Designing a minibinder against a bacterial DUF1572 domain-containing protein

Target sequence: MTATGNPALLDIARRRLVTHQAGQVRTCLQALNDGQLWWRANEESNAVGNLVLHLCGSTHFYIGHGVGNSGYVRNRDAEFAEPGPVAKSDLLARFDAAMTEADRVLSDVDPAHLDETTDRAGKTATYAELILNQVLHFTAHTGQIVFATKLIQTRIIHEVWKTTPHE

Starting minibinder sequence: MFPDPNMTIAERRARLQRLVDKNESDPDFSGPAGQRVLAFLRRVLAQLDFLGDSNAETALDTGEMLLEWYMDRVARRRRR

Predicted structure:
Amino acid sequence: MTATGNPALLDIARRRLVTHQAGQVRTCLQALNDGQLWWRANEESNAVGNLVLHLCGSTHFYIGHGVGNSGYVRNRDAEFAEPGPVAKSDLLARFDAAMTEADRVLSDVDPAHLDETTDRAGKTATYAELILNQVLHFTAHTGQIVFATKLIQTRIIHEVWKTTPHE
Amino acid sequence: MFPDPNMTIAERRARLQRLVDKNESDPDFSGPAGQRVLAFLRRVLAQLDFLGDSNAETALDTGEMLLEWYMDRVARRRRR
Repeated sequence: MTATGNPALLDIARRRLVTHQAGQVRTCLQALNDGQLWWRANEESNAVGNLVLHLCGSTHFYIGHGVGNSGYVRNRDAEFAEPGPVAKSDLLARFDAAMTEADRVLSDVDPAHLDETTDRAGKTATYAELILNQVLHFTAHTGQIVFATKLIQTRIIHEVWKTTPHE
Repeated sequence: MFPDPNMTIAERRARLQRLVDKNESDPDFSGPAGQRVLAFLRRVLAQLDFLGDSNAETALDTGEMLLEWYMDRVARRRRR
């Protein structure tokens, strides 16, 4: 039978989200100092810190509440409005909590119920759609975080930081 | 049906685009659930230009899995 006739969807979602992509995000957080976490390339760009808060909030909302019925009340605007600096250790703790919740919720899903629908996340979707939509959404922002981290950590950017007075 | 391990990201992208194009006029995709699946696949395709290889593979995996899941759901509901 096909991969959808077993828990492959859930297993892949957990590995891609909780292990692979979360690992990339954690590596970026460890590599950046508090100032770099809240640096923006321009007024229309997001800081890495805001993207991490957004990943936490969206994961709590779509997985924790949408799939797991946690009761989480999301404030999306606050995720992007935070000016920082929220300490790196606090960001890591919030991120780890969101990933722990997501892993628990996904481990509890019965694969036979992936066809079931819910509107808890603000629109009607099946559980399969909610889960894969969050994995895809997470992937896009992980790419943004990795790109921004590499930009900040490049020799050109790094040398600019070193030569900036008062830093 | 799972991706041929020898397929490149570019080949998987092209195949997914062809599946989207084919299914746009398929009655199985005309309802709300089918339209959501097609919209998801279009989002996968749009993101690939901005992702490194590992994350591009994850994005393609999600699209291919959702499409396969949806087609399986359609087939099951027809068997009554």

All structures and binding outcomes described here were predicted by computer rather than measured.

The first design combined Q47L+M65W. Binder Gln47, in helix 2, lay against target Leu136, and Met65, in helix 3, against target Leu9 and Ile12. The pair was predicted to be tolerated, and the starting sequence remained the working design. Leu47 additionally reached target Ala140, while Trp65 traded Ile12 for target Ala8 and a backbone hydrogen bond to Gly5. Binder Arg43 lost its hydrogen bond to target Asn133, so gains and losses may have cancelled.

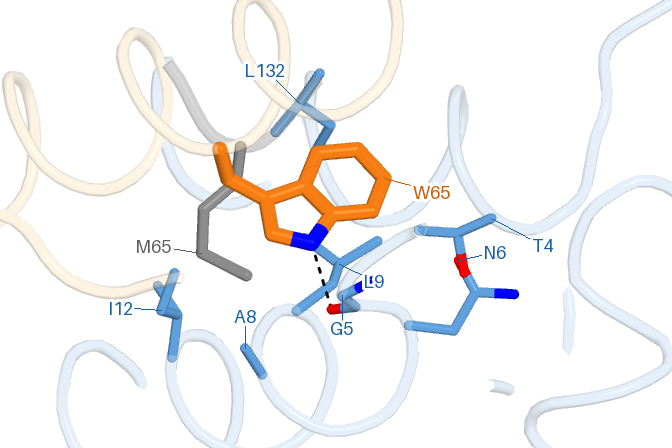
M65W near target Gly5, Ala8, Leu9 and Ile12, with the old side chain gray, the new one orange and target residues blue. Dashes in these pictures mark polar contacts in a single prediction; a bond that most other predictions lack is treated as absent in the text.

In R43L+L66N, binder Arg43 had hydrogen-bonded to target Asn133 and leaned on Leu136, while Leu66, in helix 3, had touched target Glu129 and Leu132. These replacements were predicted to be severely damaging and were discarded. Leu43 only grazed Leu136, Asn66 kept just Leu132, and the binder shifted, losing the hydrogen bond from its Asn55 to target Gln24. Removing a polar anchor and placing an amide against a leucine could each have contributed.

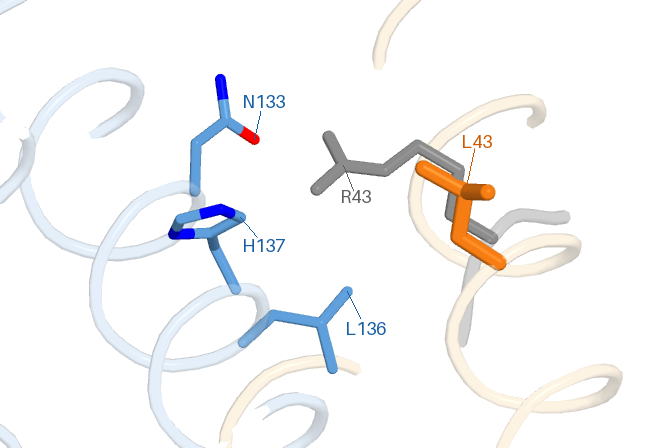
R43L near target Asn133, Leu136 and His137.

T62V altered a helix 3 threonine resting on target Leu132 and Val135. This replacement was predicted to be advantageous and entered the working design. Val62 kept both neighbors and added target Leu136, and binder Thr58 gained a hydrogen bond to target Arg16. Valine resembles threonine in shape but has a methyl in place of the hydroxyl, which probably suited this hydrophobic patch.

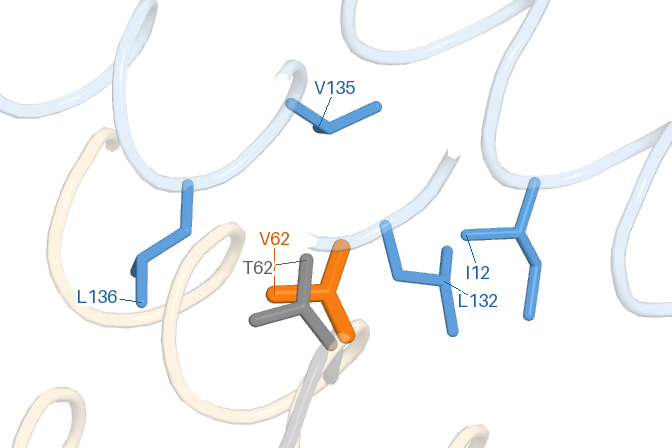
T62V near target Ile12, Leu132, Val135 and Leu136.

R36I+E57M replaced binder Arg36, which formed a salt bridge from helix 2 to target Glu129, and Glu57, which brushed target Arg16 from helix 3. The prediction was strongly damaging, and neither was kept. Ile36 still touched Glu129 but could not pair with its charge, Met57 had no lasting contact, and binder Val62, Met65 and Leu66 all lost some packing. The missing salt bridge was the likelier cause, although it was not tested alone.

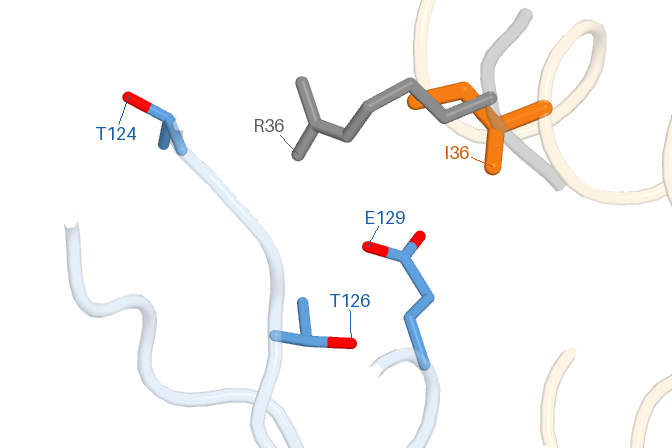
R36I near target Thr124, Thr126 and Glu129.

Next came M1I+V44A. The binder's terminal Met1 had no stable contact, whereas Val44, in helix 2, touched target Leu136. The two were predicted to be tolerated, leaving the working design unchanged. Ile1 stayed uninvolved and Ala44 still reached Leu136, suggesting that a small side chain sufficed there.

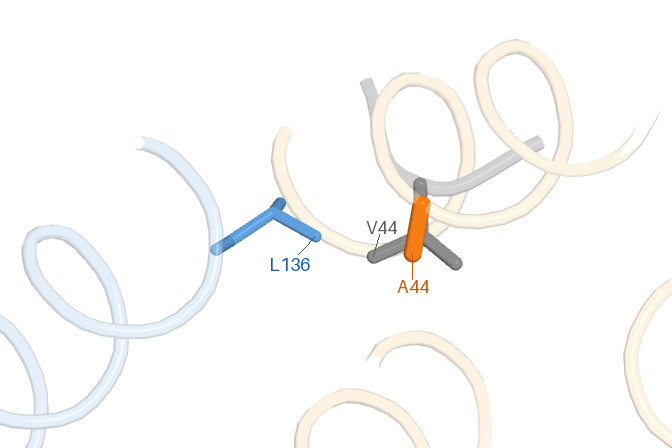
V44A beside target Leu136.

I9P changed a binder residue in helix 1 that did not engage the target. It was predicted to be neutral and was not adopted. Pro9 made no contact either. Proline often disrupts helices, but it is easier to accommodate near their beginnings, as here.

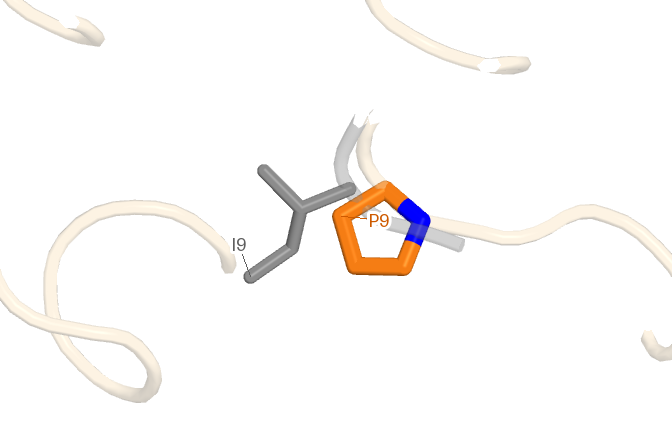
I9P, with no target residue close enough to be drawn.

In R36E+V62S, the outgoing binder residues were Arg36, paired with target Glu129, and Val62, set among target Leu132, Val135 and Leu136. This combination was predicted to be highly damaging and was dropped. Glu36 scarcely reached target Lys123 and Glu129, Ser62 scarcely reached Leu132 and Val135, and neighboring helix 3 contacts loosened. Charge repulsion and a small polar residue on a hydrophobic patch were both plausible causes.

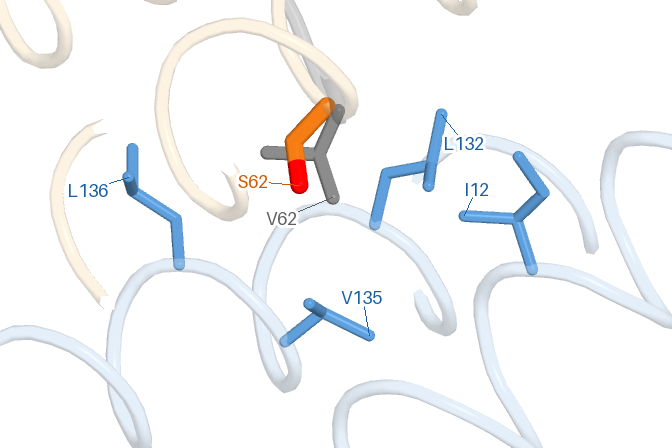
V62S near target Ile12, Leu132, Val135 and Leu136.

S25R replaced a helix 1 serine with no regular target partner. Predicted to be tolerated, it left the working design as it was. Arg25 found no partner either. Binder Asn55 and Thr58 gained hydrogen bonds to target Gln21, but without an evident benefit.

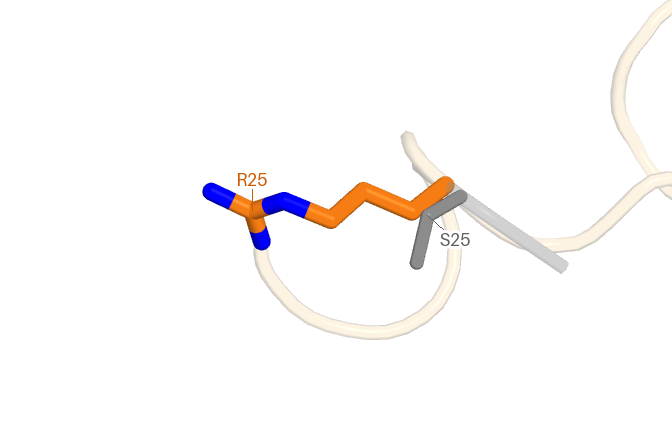
S25R, with no target residue near enough to be shown.

L51F concerned the binder loop between helices 2 and 3, where Leu51 lay against target Thr139. The replacement was predicted to be tolerated and was not carried forward. Phe51 extended to target Ala140 as well, while binder Gln47 lost touch with target Leu136. The larger ring seemed to redistribute packing without improving it.

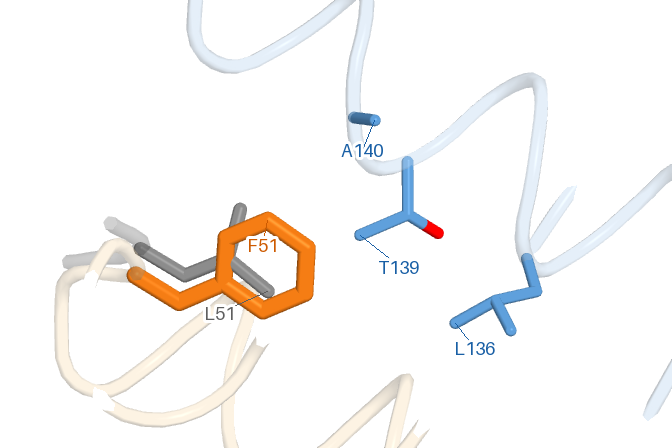
L51F near target Leu136, Thr139 and Ala140.

F2M+R73Q involved binder Phe2, which had no persistent contact, and Arg73, which touched target Asp115 from helix 3. The predicted effect was neutral, so the working design stood. Met2 remained uninvolved and Gln73 only skimmed Asp115. Binder Trp69 lost its hydrogen bond to Asp115 but met target Leu114, suggesting that this edge of the interface could rearrange at little cost.

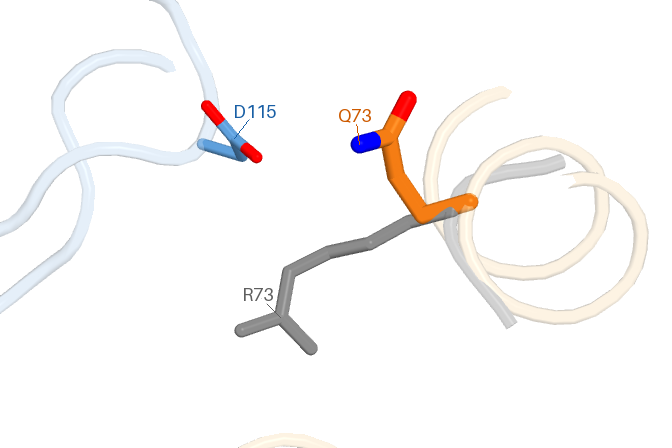
R73Q beside target Asp115.

V62T+E68M restored threonine where binder Val62 contacted target Leu132, Val135 and Leu136, and replaced Glu68, which grazed target Thr2 and Ala3. Together they were predicted to be tolerated, and Val62 and Glu68 stayed. Thr62 gave up Leu136, and Met68 made no stable contact. Given the earlier gain from T62V, a loss might have been expected. Either valine's advantage was modest or Met68 offset the reversal, and the contacts did not settle which.

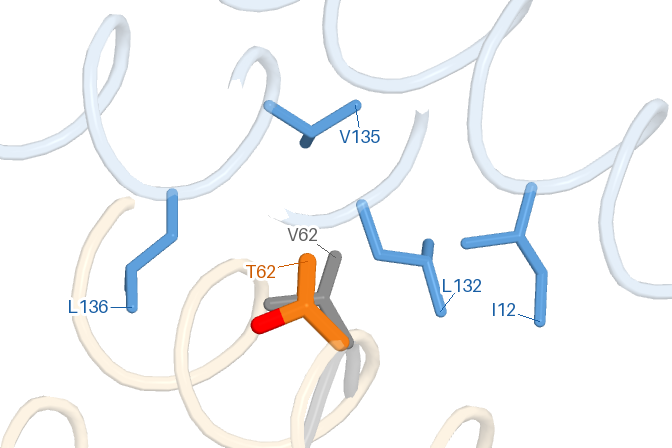
V62T near target Ile12, Leu132, Val135 and Leu136.

In F40I+M65L, binder Phe40 had lain against target Leu132, Asn133 and Leu136, and Met65 against target Ala8, Leu9, Ile12 and Leu132. The pair was predicted to be advantageous, and both joined the working design. Ile40 touched target Glu129 and Asn133, Leu65 retained Leu9, Ile12 and Leu132, and binder Asn55 and Thr58 hydrogen-bonded to target Gln21. The more compact side chains may have seated the helices better, but neither could be credited alone. The Gln21 bonds were an unlikely sole explanation, having also appeared with S25R.

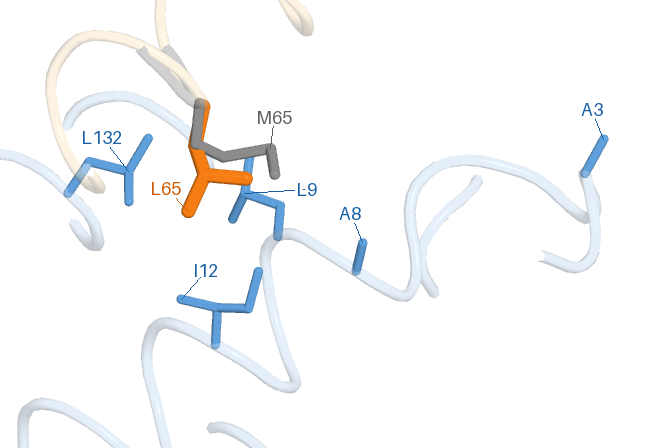
M65L near target Ala8, Leu9, Ile12 and Leu132.

A33E+R76K changed binder Ala33, a helix 2 residue without a target partner, and Arg76, which formed a salt bridge from helix 3 to target Asp115. They were predicted to be tolerated and were not retained. Glu33 sat near the like charge of target Glu129, and Lys76 hardly reached Asp115. Binder Arg73 took over the salt bridge and added a hydrogen bond to the Asp115 backbone, which may have compensated.

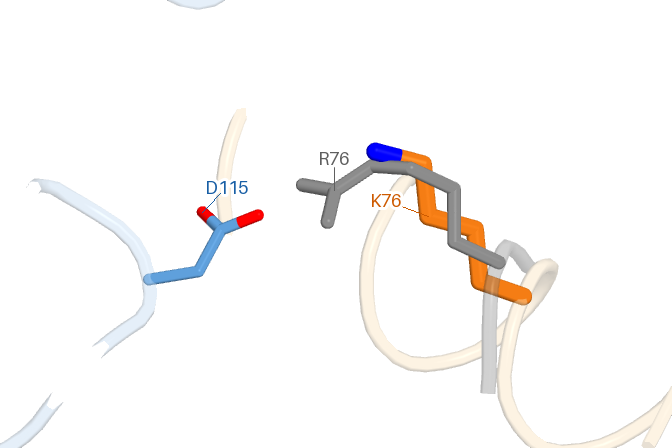
R76K beside target Asp115.

With I40K+R76S, the binder gave up Ile40, next to target Glu129 and Asn133, and Arg76, paired with target Asp115. The prediction was severely damaging, and the working design was kept. Lys40 touched only Asn133, Ser76 made no lasting contact, and binder Arg43 lost its hydrogen bond to Asn133. Lysine may have unsettled helix 2, though the lost Asp115 salt bridge, unreplaced this time, could also have mattered.

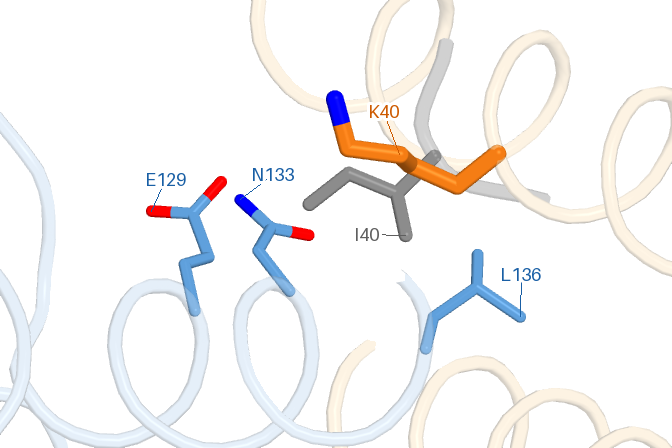
I40K near target Glu129, Asn133 and Leu136.

R73Y returned to the binder arginine lying against target Asp115. This replacement was predicted to be tolerated and was not taken up. Tyr73 kept the contact. As with glutamine, positive charge appeared dispensable here, at least with binder Arg76 present.

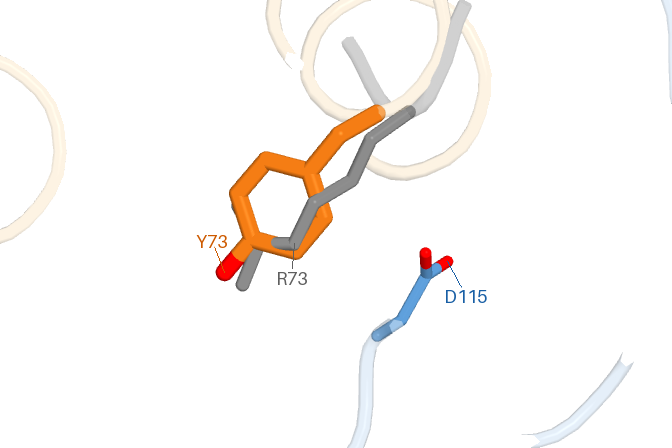
R73Y beside target Asp115.

R36H+E57Q again replaced binder Arg36, the salt-bridge partner of target Glu129, and Glu57, at the fringe of target Arg16. The pair was predicted to be damaging, though less severely than the other Arg36 designs, and was set aside. His36 hydrogen-bonded to Glu129, Gln57 had no stable contact, and binder Thr58 lost its hydrogen bond to Arg16. A mostly uncharged histidine probably made only a partial substitute for arginine, although a contribution from Gln57 could not be excluded.

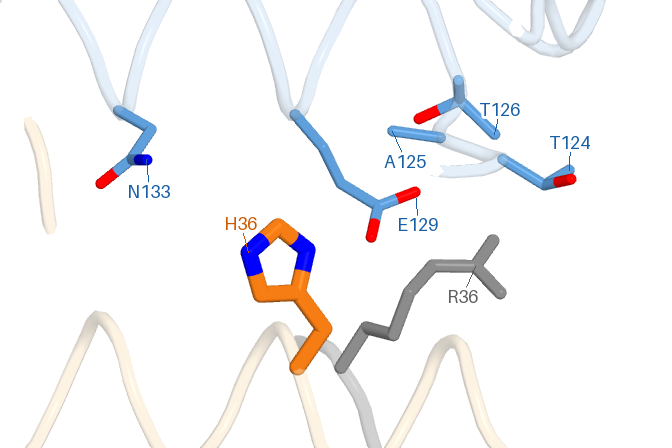
R36H near target Thr124, Thr126, Glu129 and Asn133.

The best design overall carried F40I+T62V+M65L. It was predicted to bind better than the starting design, with a confidently modelled interface.

Final minibinder sequence: MFPDPNMTIAERRARLQRLVDKNESDPDFSGPAGQRVLAILRRVLAQLDFLGDSNAETALDVGELLLEWYMDRVARRRRR

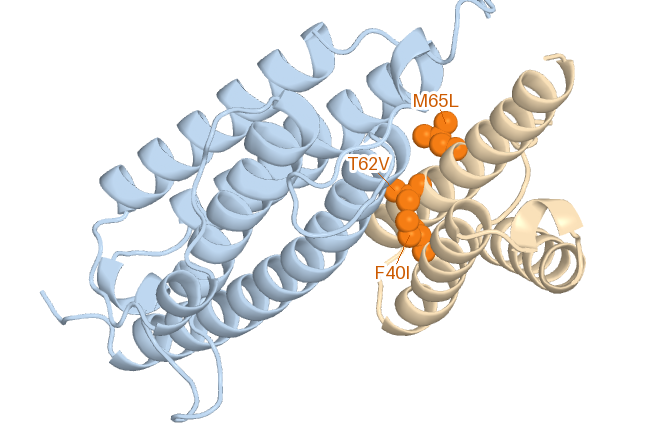
The whole final complex, with the target pale blue, the binder pale orange and side chains that differ from the start as orange spheres.

For this target, the predictions favored a hydrophobic core supplied by binder helices 2 and 3. Val62, Leu65 and Leu66 covered the patch formed by target Leu9, Ile12, Leu132, Val135 and Leu136, with Ile40 alongside at target Glu129 and Asn133. Medium-sized aliphatic side chains suited these positions, and the extra bulk tried at binder positions 51 and 65 brought no predicted gain.

Around that core, the predictions favored Arg36 facing target Glu129 and Arg43 facing target Asn133, and an arginine at binder position 73 or 76 may be worth keeping for target Asp115. Binder Asp61 paired with target Arg16, Asn55 and Thr58 bonded to target Gln21, and Trp69 bonded to Asp115, but these four were never varied. Binder positions 44, 47, 51 and 73 accepted the alternatives tried, as did those away from the interface. The replacements to avoid, with the caveat that each was tested in a pair, were loss of Arg36 or Arg43, lysine at position 40, serine at 62 or 76, and asparagine at 66.